# Mutating a nanobody against a Thermaceae nucleotidyl transferase domain protein

The target is a polymerase nucleotidyl transferase domain-containing protein from Thermaceae.

Target sequence: MTRVFRFDPKARLKEVAEAARALGERPEVLAVVLFGSLARGEATAFSDADLLVLLRETPLPFPERLVRYRPEGVRRVEVFPYTLSEALEGLKGGFGVVPAALREGRVLFEREGAWEALRRLA

Starting nanobody, numbered sequentially along the chain: EVQLVESGGGLVQTGGSLRLSCTASGSLSRFSGLGWYRQVPGTQYELVAGIVGDWATTYEDSVKGRFTISRDNAKNTLYLQMNSLKPEDTGMYYCAGWDAETDEDSWGQGTQVTVSS

Backbone model:
């Protein structure tokens, strides 16, 4: 075994930000927010990048959204593709994906001020 | 800077209705997010109802089904229709919004709602 393993958080963030920009090319995507360990600066080489993908209203069931909004060409990304209405409902309770993204999230893409408007309501 | 002014508060009996209005001095459409907040003396502010864009609404659990938030951009006015009022709904009601162009929050001065038994 001759390889030296090294994790570069800046290169990982750049990779994830490029994936977020690509998702944002879709007009129904209102925001892409990185949260979790990578957003907190606590990531390792094995950590997932957790992305909240904020959507306009959609009739798609959640399993179909997971397929549609999974970024290609990047590994270890978990997507949470919620509509704006679902994210507003998720403000309650203080736990879960939306509260976590509000506390620690790093906005990688935003359209129409949608995520900031939601944050300012909370 | 756009100013927000509330009206429509007052004294009402349990089971009654009120309609609160919040009028913007400029264009209401500058606010991507708008909300009605209330404060009962000795408590923190709570979001009673919020709206993002023209469609996405949220309500505090105790008012869901009784209160309706709406916005009329042509009249520069945000509304809160309050039905089936209870004494617990008593408090000072504020409208507030985030102005995306200035990146500042705007708050009204408040309107009192008092629900008697």
């Amino acid at each position: 075994m001759t390889r030296v393993f090294r994790f570069d958080p800046k290169a990982r963030l750049k990779e994830v930000a490029e994936a977020a920009r690509a998702l944002g090319e879709r007009p129904e995507v209102l925001a892409v927010v990185l949260f979790g360990s990578l957003a907190r600066g606590e990531a390792t080489a094995f950590s997932d990048a957790d992305l909240l993908v904020l959507l306009r209203e959609t009739p798609l069931p959640f399993p179909e959204r997971l397929v549609r909004y999974r970024p290609e060409g990047v590994r270890r990304v978990e997507v949470f593709p919620y509509t704006l209405s679902e994210a507003l409902e998720g403000l309650k309770g203080g736990f879960g994906v939306v509260p976590a993204a509000l506390r620690e999230g790093r906005v990688l893409f935003e359209r129409e001020g949608a995520w900031e408007a939601l944050r300012r309501l909370a | 800077e756009v100013q927000l002014v509330e009206s429509g508060g007052g004294l009402v009996q349990t089971g009654g209705s009120l309609r609160l209005s919040c009028t913007a001095s400029g264009s209401l459409s500058r606010f991507s997010g708008l909300g009605w907040y209330r404060q009962v003396p000795g408590t923190q502010y709570e979001l009673v109802a919020g709206i993002v864009g023209d469609w996405a609404t949220t309500y505090e659990d105790s008012v869901k089904g009784r209160f309706t938030i709406s916005r009329d951009n042509a009249k520069n006015t945000l509304y809160l229709q309050m039905n089936s009022l209870k004494p617990e709904d008593t408090g000072m009601y504020y409208c507030a919004g985030w102005d995306a162009e200035t990146d500042e929050d705007s708050w009204g001065q408040g309107t009192q709602v008092t629900v008697s038994s």

All structures and outcomes here are computational predictions, not measurements.

## Trial 1: V52L

V52L is predicted to diminish binding sharply. In the parent, the best design so far, CDR2 residue V52 rests against the target's L84, L88 and A117. Leucine is also hydrophobic, yet the mutant cannot be placed reliably, suggesting little room for a longer side chain. The parent stays.

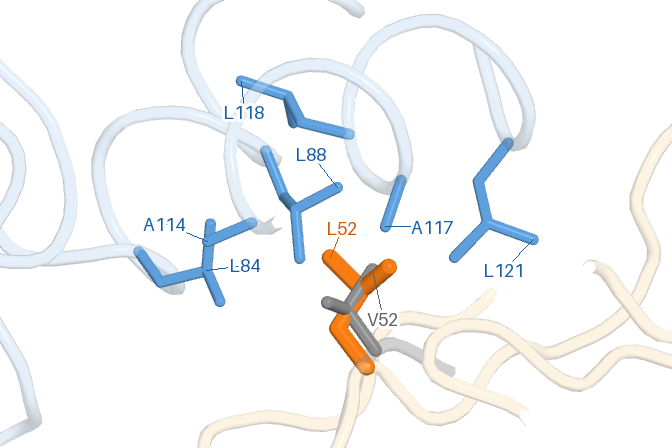
V52L near target L84, L88, A117 and L121, with the old side chain gray, the new one orange and target residues blue. Only one of the repeated predictions is pictured each time, with dashes for its possible hydrogen bonds; the text goes by what most predictions agree on, which may be fewer bonds.

## Trial 2: W98S and D103Y

This CDR3 pair underperforms badly in silico and is dropped. W98 covers the target's G113, E116, A117 and R120, while D103 forms a salt bridge with R120 near the like-charged E116. The mutant's position is uncertain, and losing either the ring or the charge could be responsible.

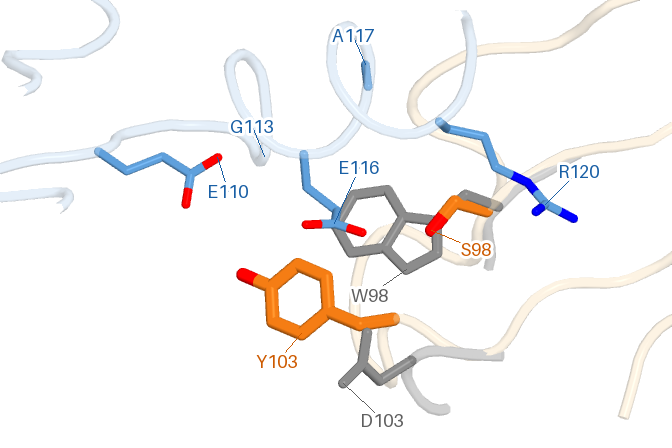
W98S and D103Y with target G113, E116, A117 and R120.

## Trial 3: I51Y

With I51Y, the nanobody is predicted to bind far more weakly. I51 in CDR2 only grazes target L121, so its contacts do not explain why no dependable complex emerges. Tyrosine's bulk may disturb the nanobody itself, and isoleucine is retained.

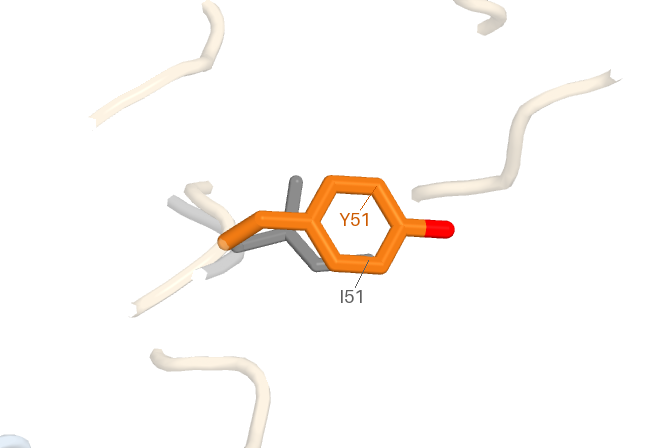
I51Y laid onto the parent's pose, with no target residue close enough to draw.

## Trial 4: S32R and L34F

Together, these CDR1 mutations are predicted to boost binding. R32 keeps the hydrogen bond that serine makes to the backbone of target E112, and F34, like leucine, scarcely reaches target L121. A positive charge may suit the acidic E112, but this trial cannot divide the credit. The double mutant becomes the parent.

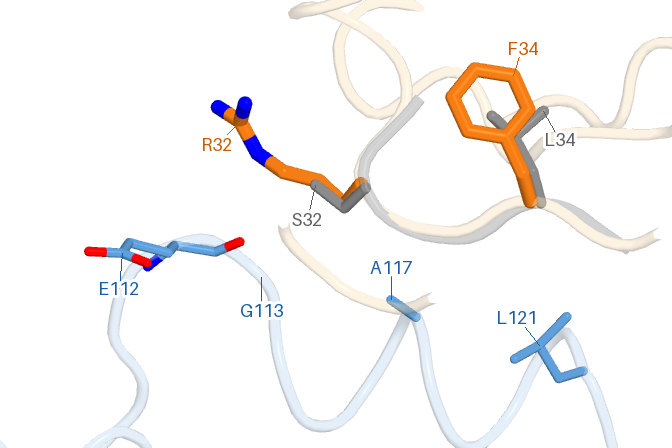
S32R and L34F with target E112, G113, A117 and L121.

## Trial 5: D105W

D105W underperforms the parent by a wide margin in silico. The CDR3 aspartate forms a salt bridge with target R120, and tryptophan replaces that charge with a large ring. With the binding mode now uncertain, crowding and lost pairing are both plausible causes. D105 stays.

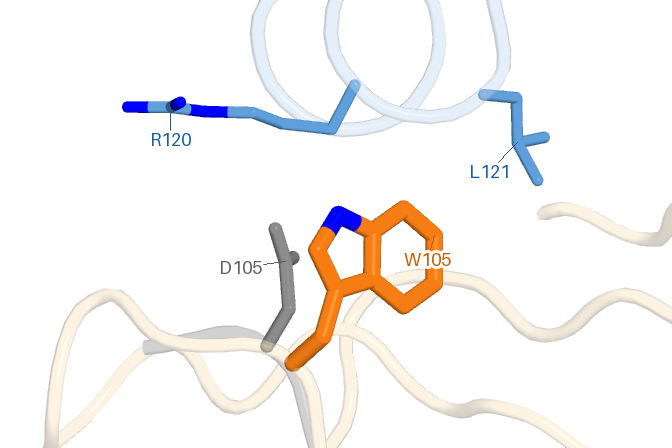
D105W beside target R120 and L121.

## Trial 6: R32L and Y59I

The pair is predicted to diminish binding and is set aside. L32 gives up the hydrogen bond to the target's E112 backbone and leans on G113, which the nanobody's W98 stops touching. In CDR2, I59 preserves the backbone hydrogen bond to target K92. The visible losses cluster around position 32, though Y59I may contribute.

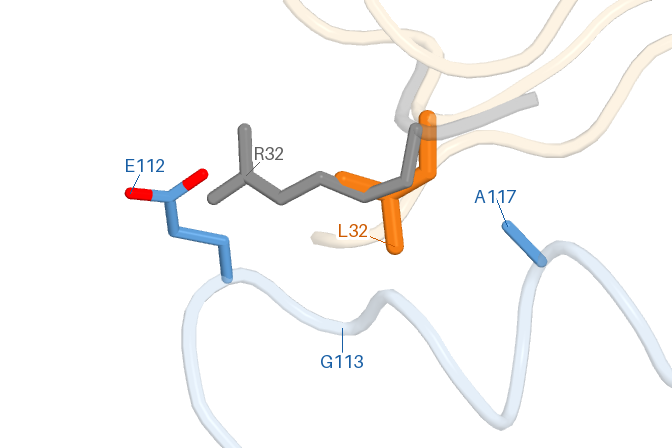
R32L near target E112, G113 and A117.

## Trial 7: W98F and D105H

This variant is predicted to bind much more weakly, so the parent holds. Phenylalanine offers a smaller ring to the target surface from G113 to R120, and histidine removes a negative partner for R120. No trustworthy placement results, and the two effects cannot be separated.

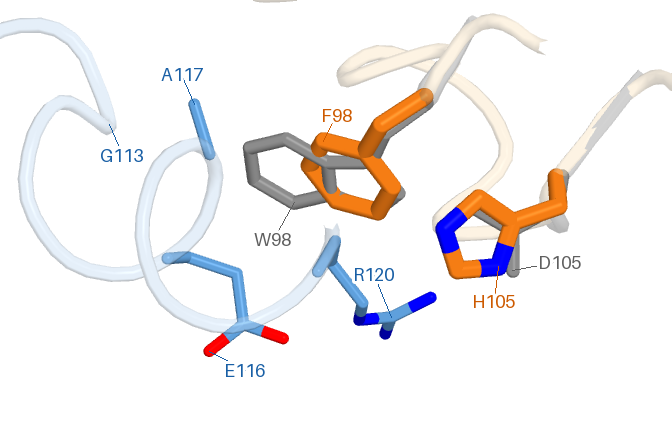
W98F and D105H with target G113, E116, A117 and R120.

## Trial 8: V52E

V52E is predicted to diminish binding severely and is discarded. The model finds no convincing fit, but glutamate in valine's place would bring a charge among the target's nonpolar L84, L88 and A117. Taken with V52L, this suggests the site needs something both small and hydrophobic.

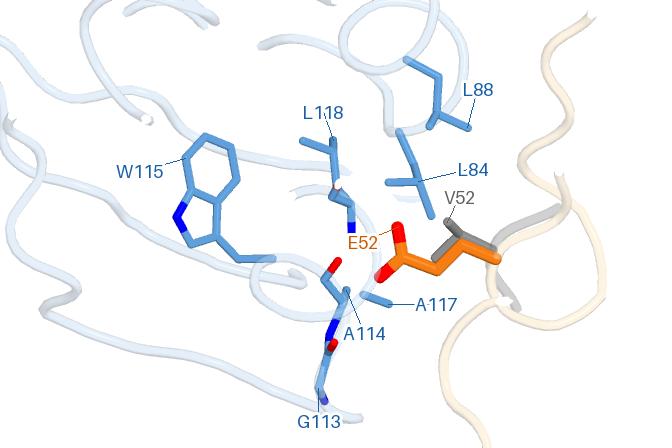
V52E laid onto the parent's pose, near target L84, L88, A117 and L118.

## Trial 9: A56V

A56V leaves predicted binding about the same. In CDR2, valine keeps alanine's contact with target L84 and adds E57. The nanobody's W55 trades target E57 for E112 and A114, R32 gains a salt bridge with E112, and V52 loses A117. Gains and losses appear to cancel, and the parent remains.

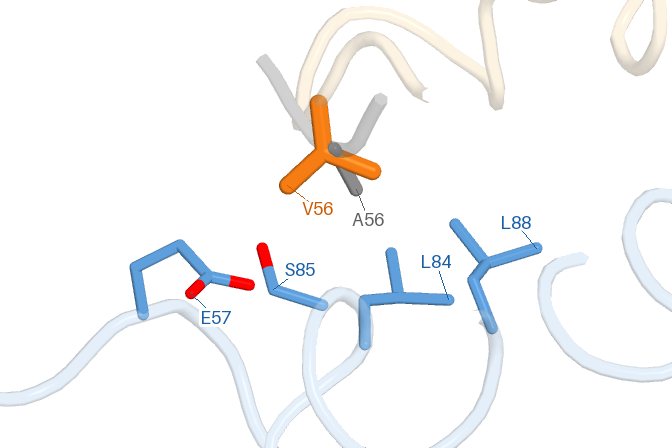
A56V with target E57, L84, S85 and L88.

## Trial 10: W98D

In silico, W98D falls far short of the parent and is not kept. Aspartate strips away the broad ring and would put a negative charge near target E116, and the resulting complex is unreliable. This single mutation shows that replacing W98 can be enough to spoil the predicted fit.

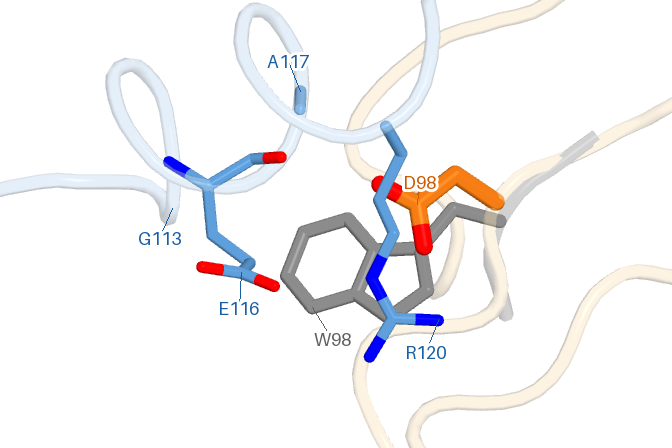
W98D laid onto the parent's pose, beside target G113, E116, A117 and R120.

## Trial 11: T57D

The T57D mutant is predicted to bind more weakly. Both side chains at this CDR2 position merely brush target L88. The nanobody's R32, W55 and V52 shift contacts just as in the neutral A56V trial, so those shifts hardly explain the decline. Aspartate may suit the local structure less well, and threonine stays.

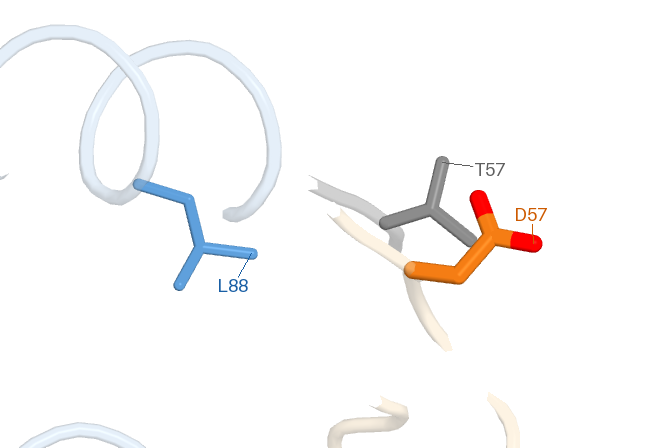
T57D beside target L88.

## Trial 12: F34L

F34L, which restores the starting leucine, outperforms the parent in silico. Neither residue does more than skim target L121, so the effect is probably indirect. The new parent differs from the start only by S32R, which assigns the gain in trial 4 to the arginine.

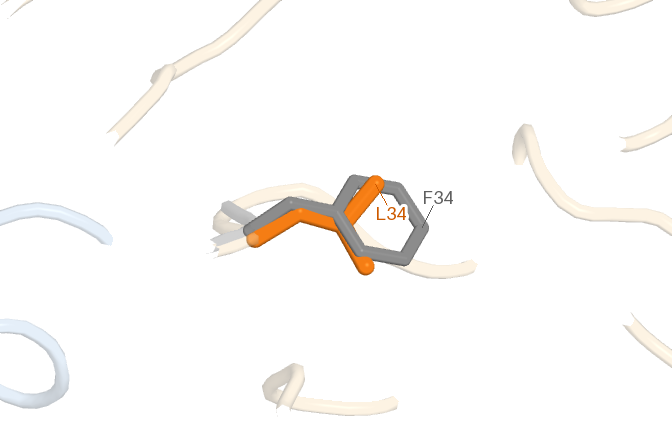
F34L, with no target residue close enough to draw.

## Trial 13: G50S

G50S is predicted to diminish binding greatly. G50 in CDR2 makes only glancing contact with target L121, yet adding a small side chain leaves the complex poorly defined. Glycine may provide clearance or a backbone shape that serine cannot, and it is kept.

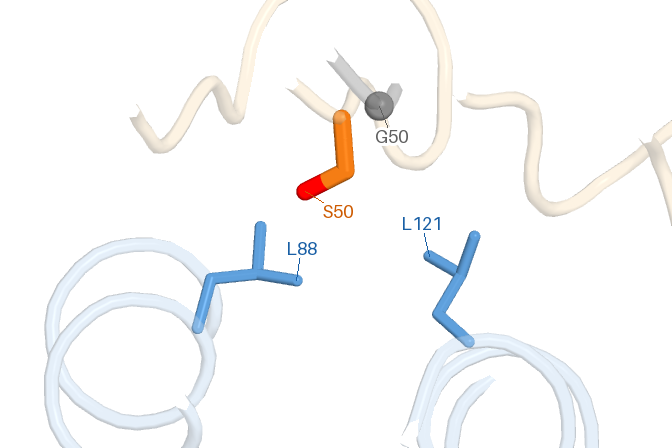
G50S near target L88 and L121.

## Trial 14: G53L

G53L is predicted to boost binding. This CDR2 glycine has no lasting contact with the target, whereas leucine nestles against its L30, L84, E112 and A114. The side chain likely fills an unused, largely nonpolar hollow and shields it from water. This design becomes the parent.

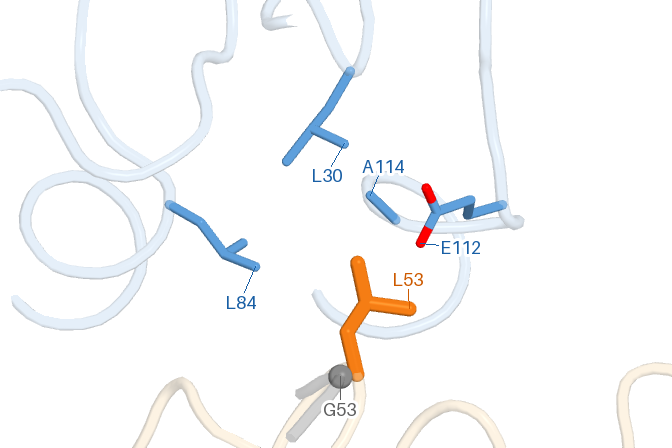
G53L among target L30, L84, E112 and A114.

## Trial 15: A56T and E104Q

These mutations underperform in silico, and neither is kept. T56 extends from target L84 to S85 and L88, but the nanobody's W55 loses E57 and L84, and V52 loses A117. In CDR3, Q104 stays as peripheral to target R120 as glutamate is. Either the disturbed CDR2 packing or the lost negative charge could account for the decline.

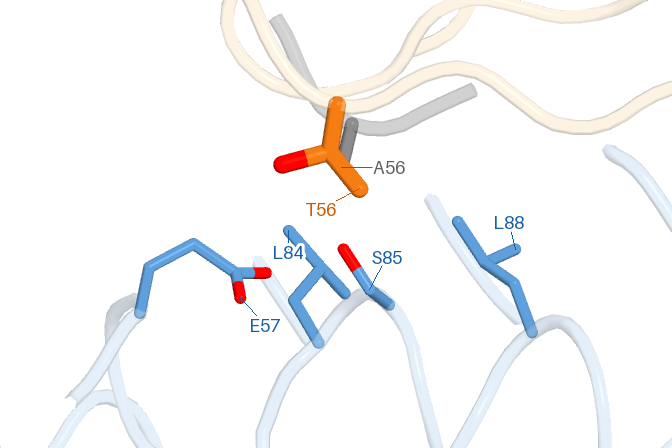
A56T with target E57, L84, S85 and L88.

## Trial 16: G35L

With G35L, predicted binding is much weaker. The CDR1 glycine hardly meets target L121, and leucine presses directly against it. However, framework residue Y37 loses its hydrogen bond to the L121 backbone, and V52 loses target A117. The added bulk seems to push the target out of place, so G35 stays.

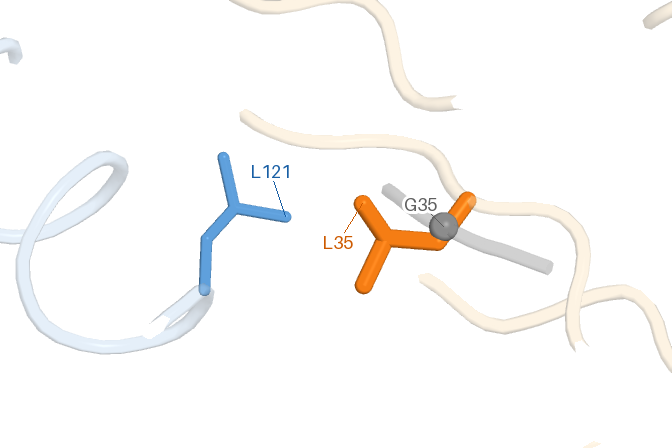
G35L beside target L121.

## Trial 17: R30S

R30S performs on a par with the parent in silico. Neither arginine nor serine at this CDR1 position holds a steady contact with the target, which fits the lack of effect. The parent is unchanged.

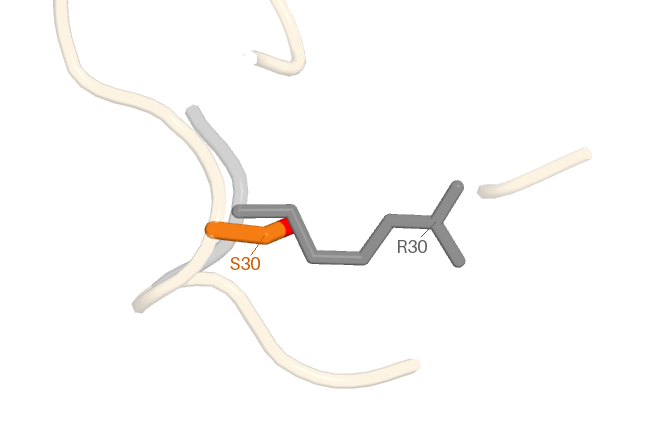
R30S, with no target residue close enough to draw.

## Trial 18: W55Y and D105N

This pair is predicted to bind about as tightly as the parent, which is retained. Y55 lies against target E57 and L84 just as tryptophan does, and N105 replaces the salt bridge to target R120 with a hydrogen bond. Unless the two effects offset each other, a compact polar group can apparently stand in for the charge at 105.

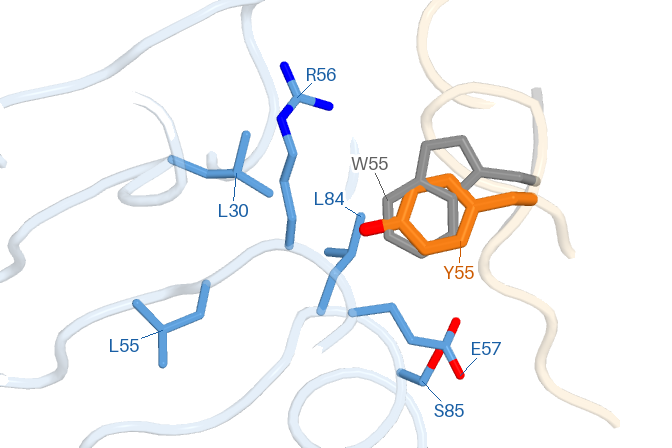
W55Y near target L30, R56, E57 and L84.

## The final design

The best design, from trial 14, carries S32R and G53L and is predicted to bind far more tightly than the start, with a confidently modelled interface.

Final sequence: EVQLVESGGGLVQTGGSLRLSCTASGSLSRFRGLGWYRQVPGTQYELVAGIVLDWATTYEDSVKGRFTISRDNAKNTLYLQMNSLKPEDTGMYYCAGWDAETDEDSWGQGTQVTVSS

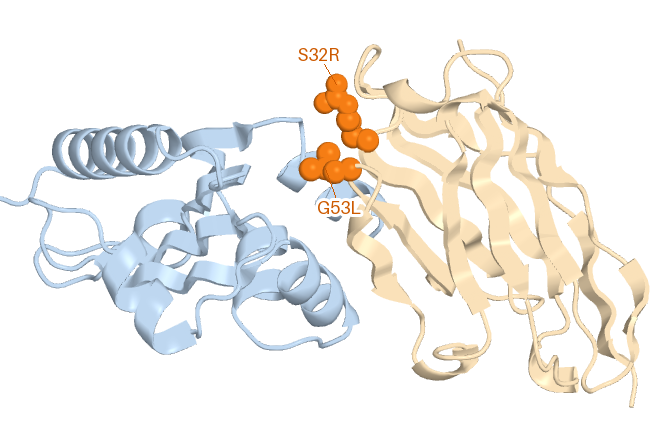
The final complex, with the target pale blue, the nanobody pale orange and the S32R and G53L side chains as orange spheres.

## What this target wants from a binder

The predictions favor closely fitted hydrophobic side chains in CDR2. A compact valine at 52 meets the target's L84, L88, A117 and L121, and leucine at 53 fills the space by its L30, L84, E112 and A114. An aromatic ring at 55, along with A56 and T58, completes the cover over target L84 and L88.

In CDR3, they favor tryptophan at 98 across the target's G113 to R120, with aspartates at 103 and 105 facing R120, although asparagine appears tolerable at 105. In CDR1, arginine is preferred at 32, beside target E112. The framework also takes part, though these positions are untested: Y37 and L47 hold target L121, while D61 and K64 pair with target K92 and E89.

The predictions argue against lengthening or charging position 52, replacing W98, and putting bulky rings at 34, 51 or 105. They also disfavor aspartate at 57 and side chains on G35 or G50, near target L121. Added bulk is favored where the target seems to leave room, as at 53, but a new contact that displaces existing ones can lower predicted binding.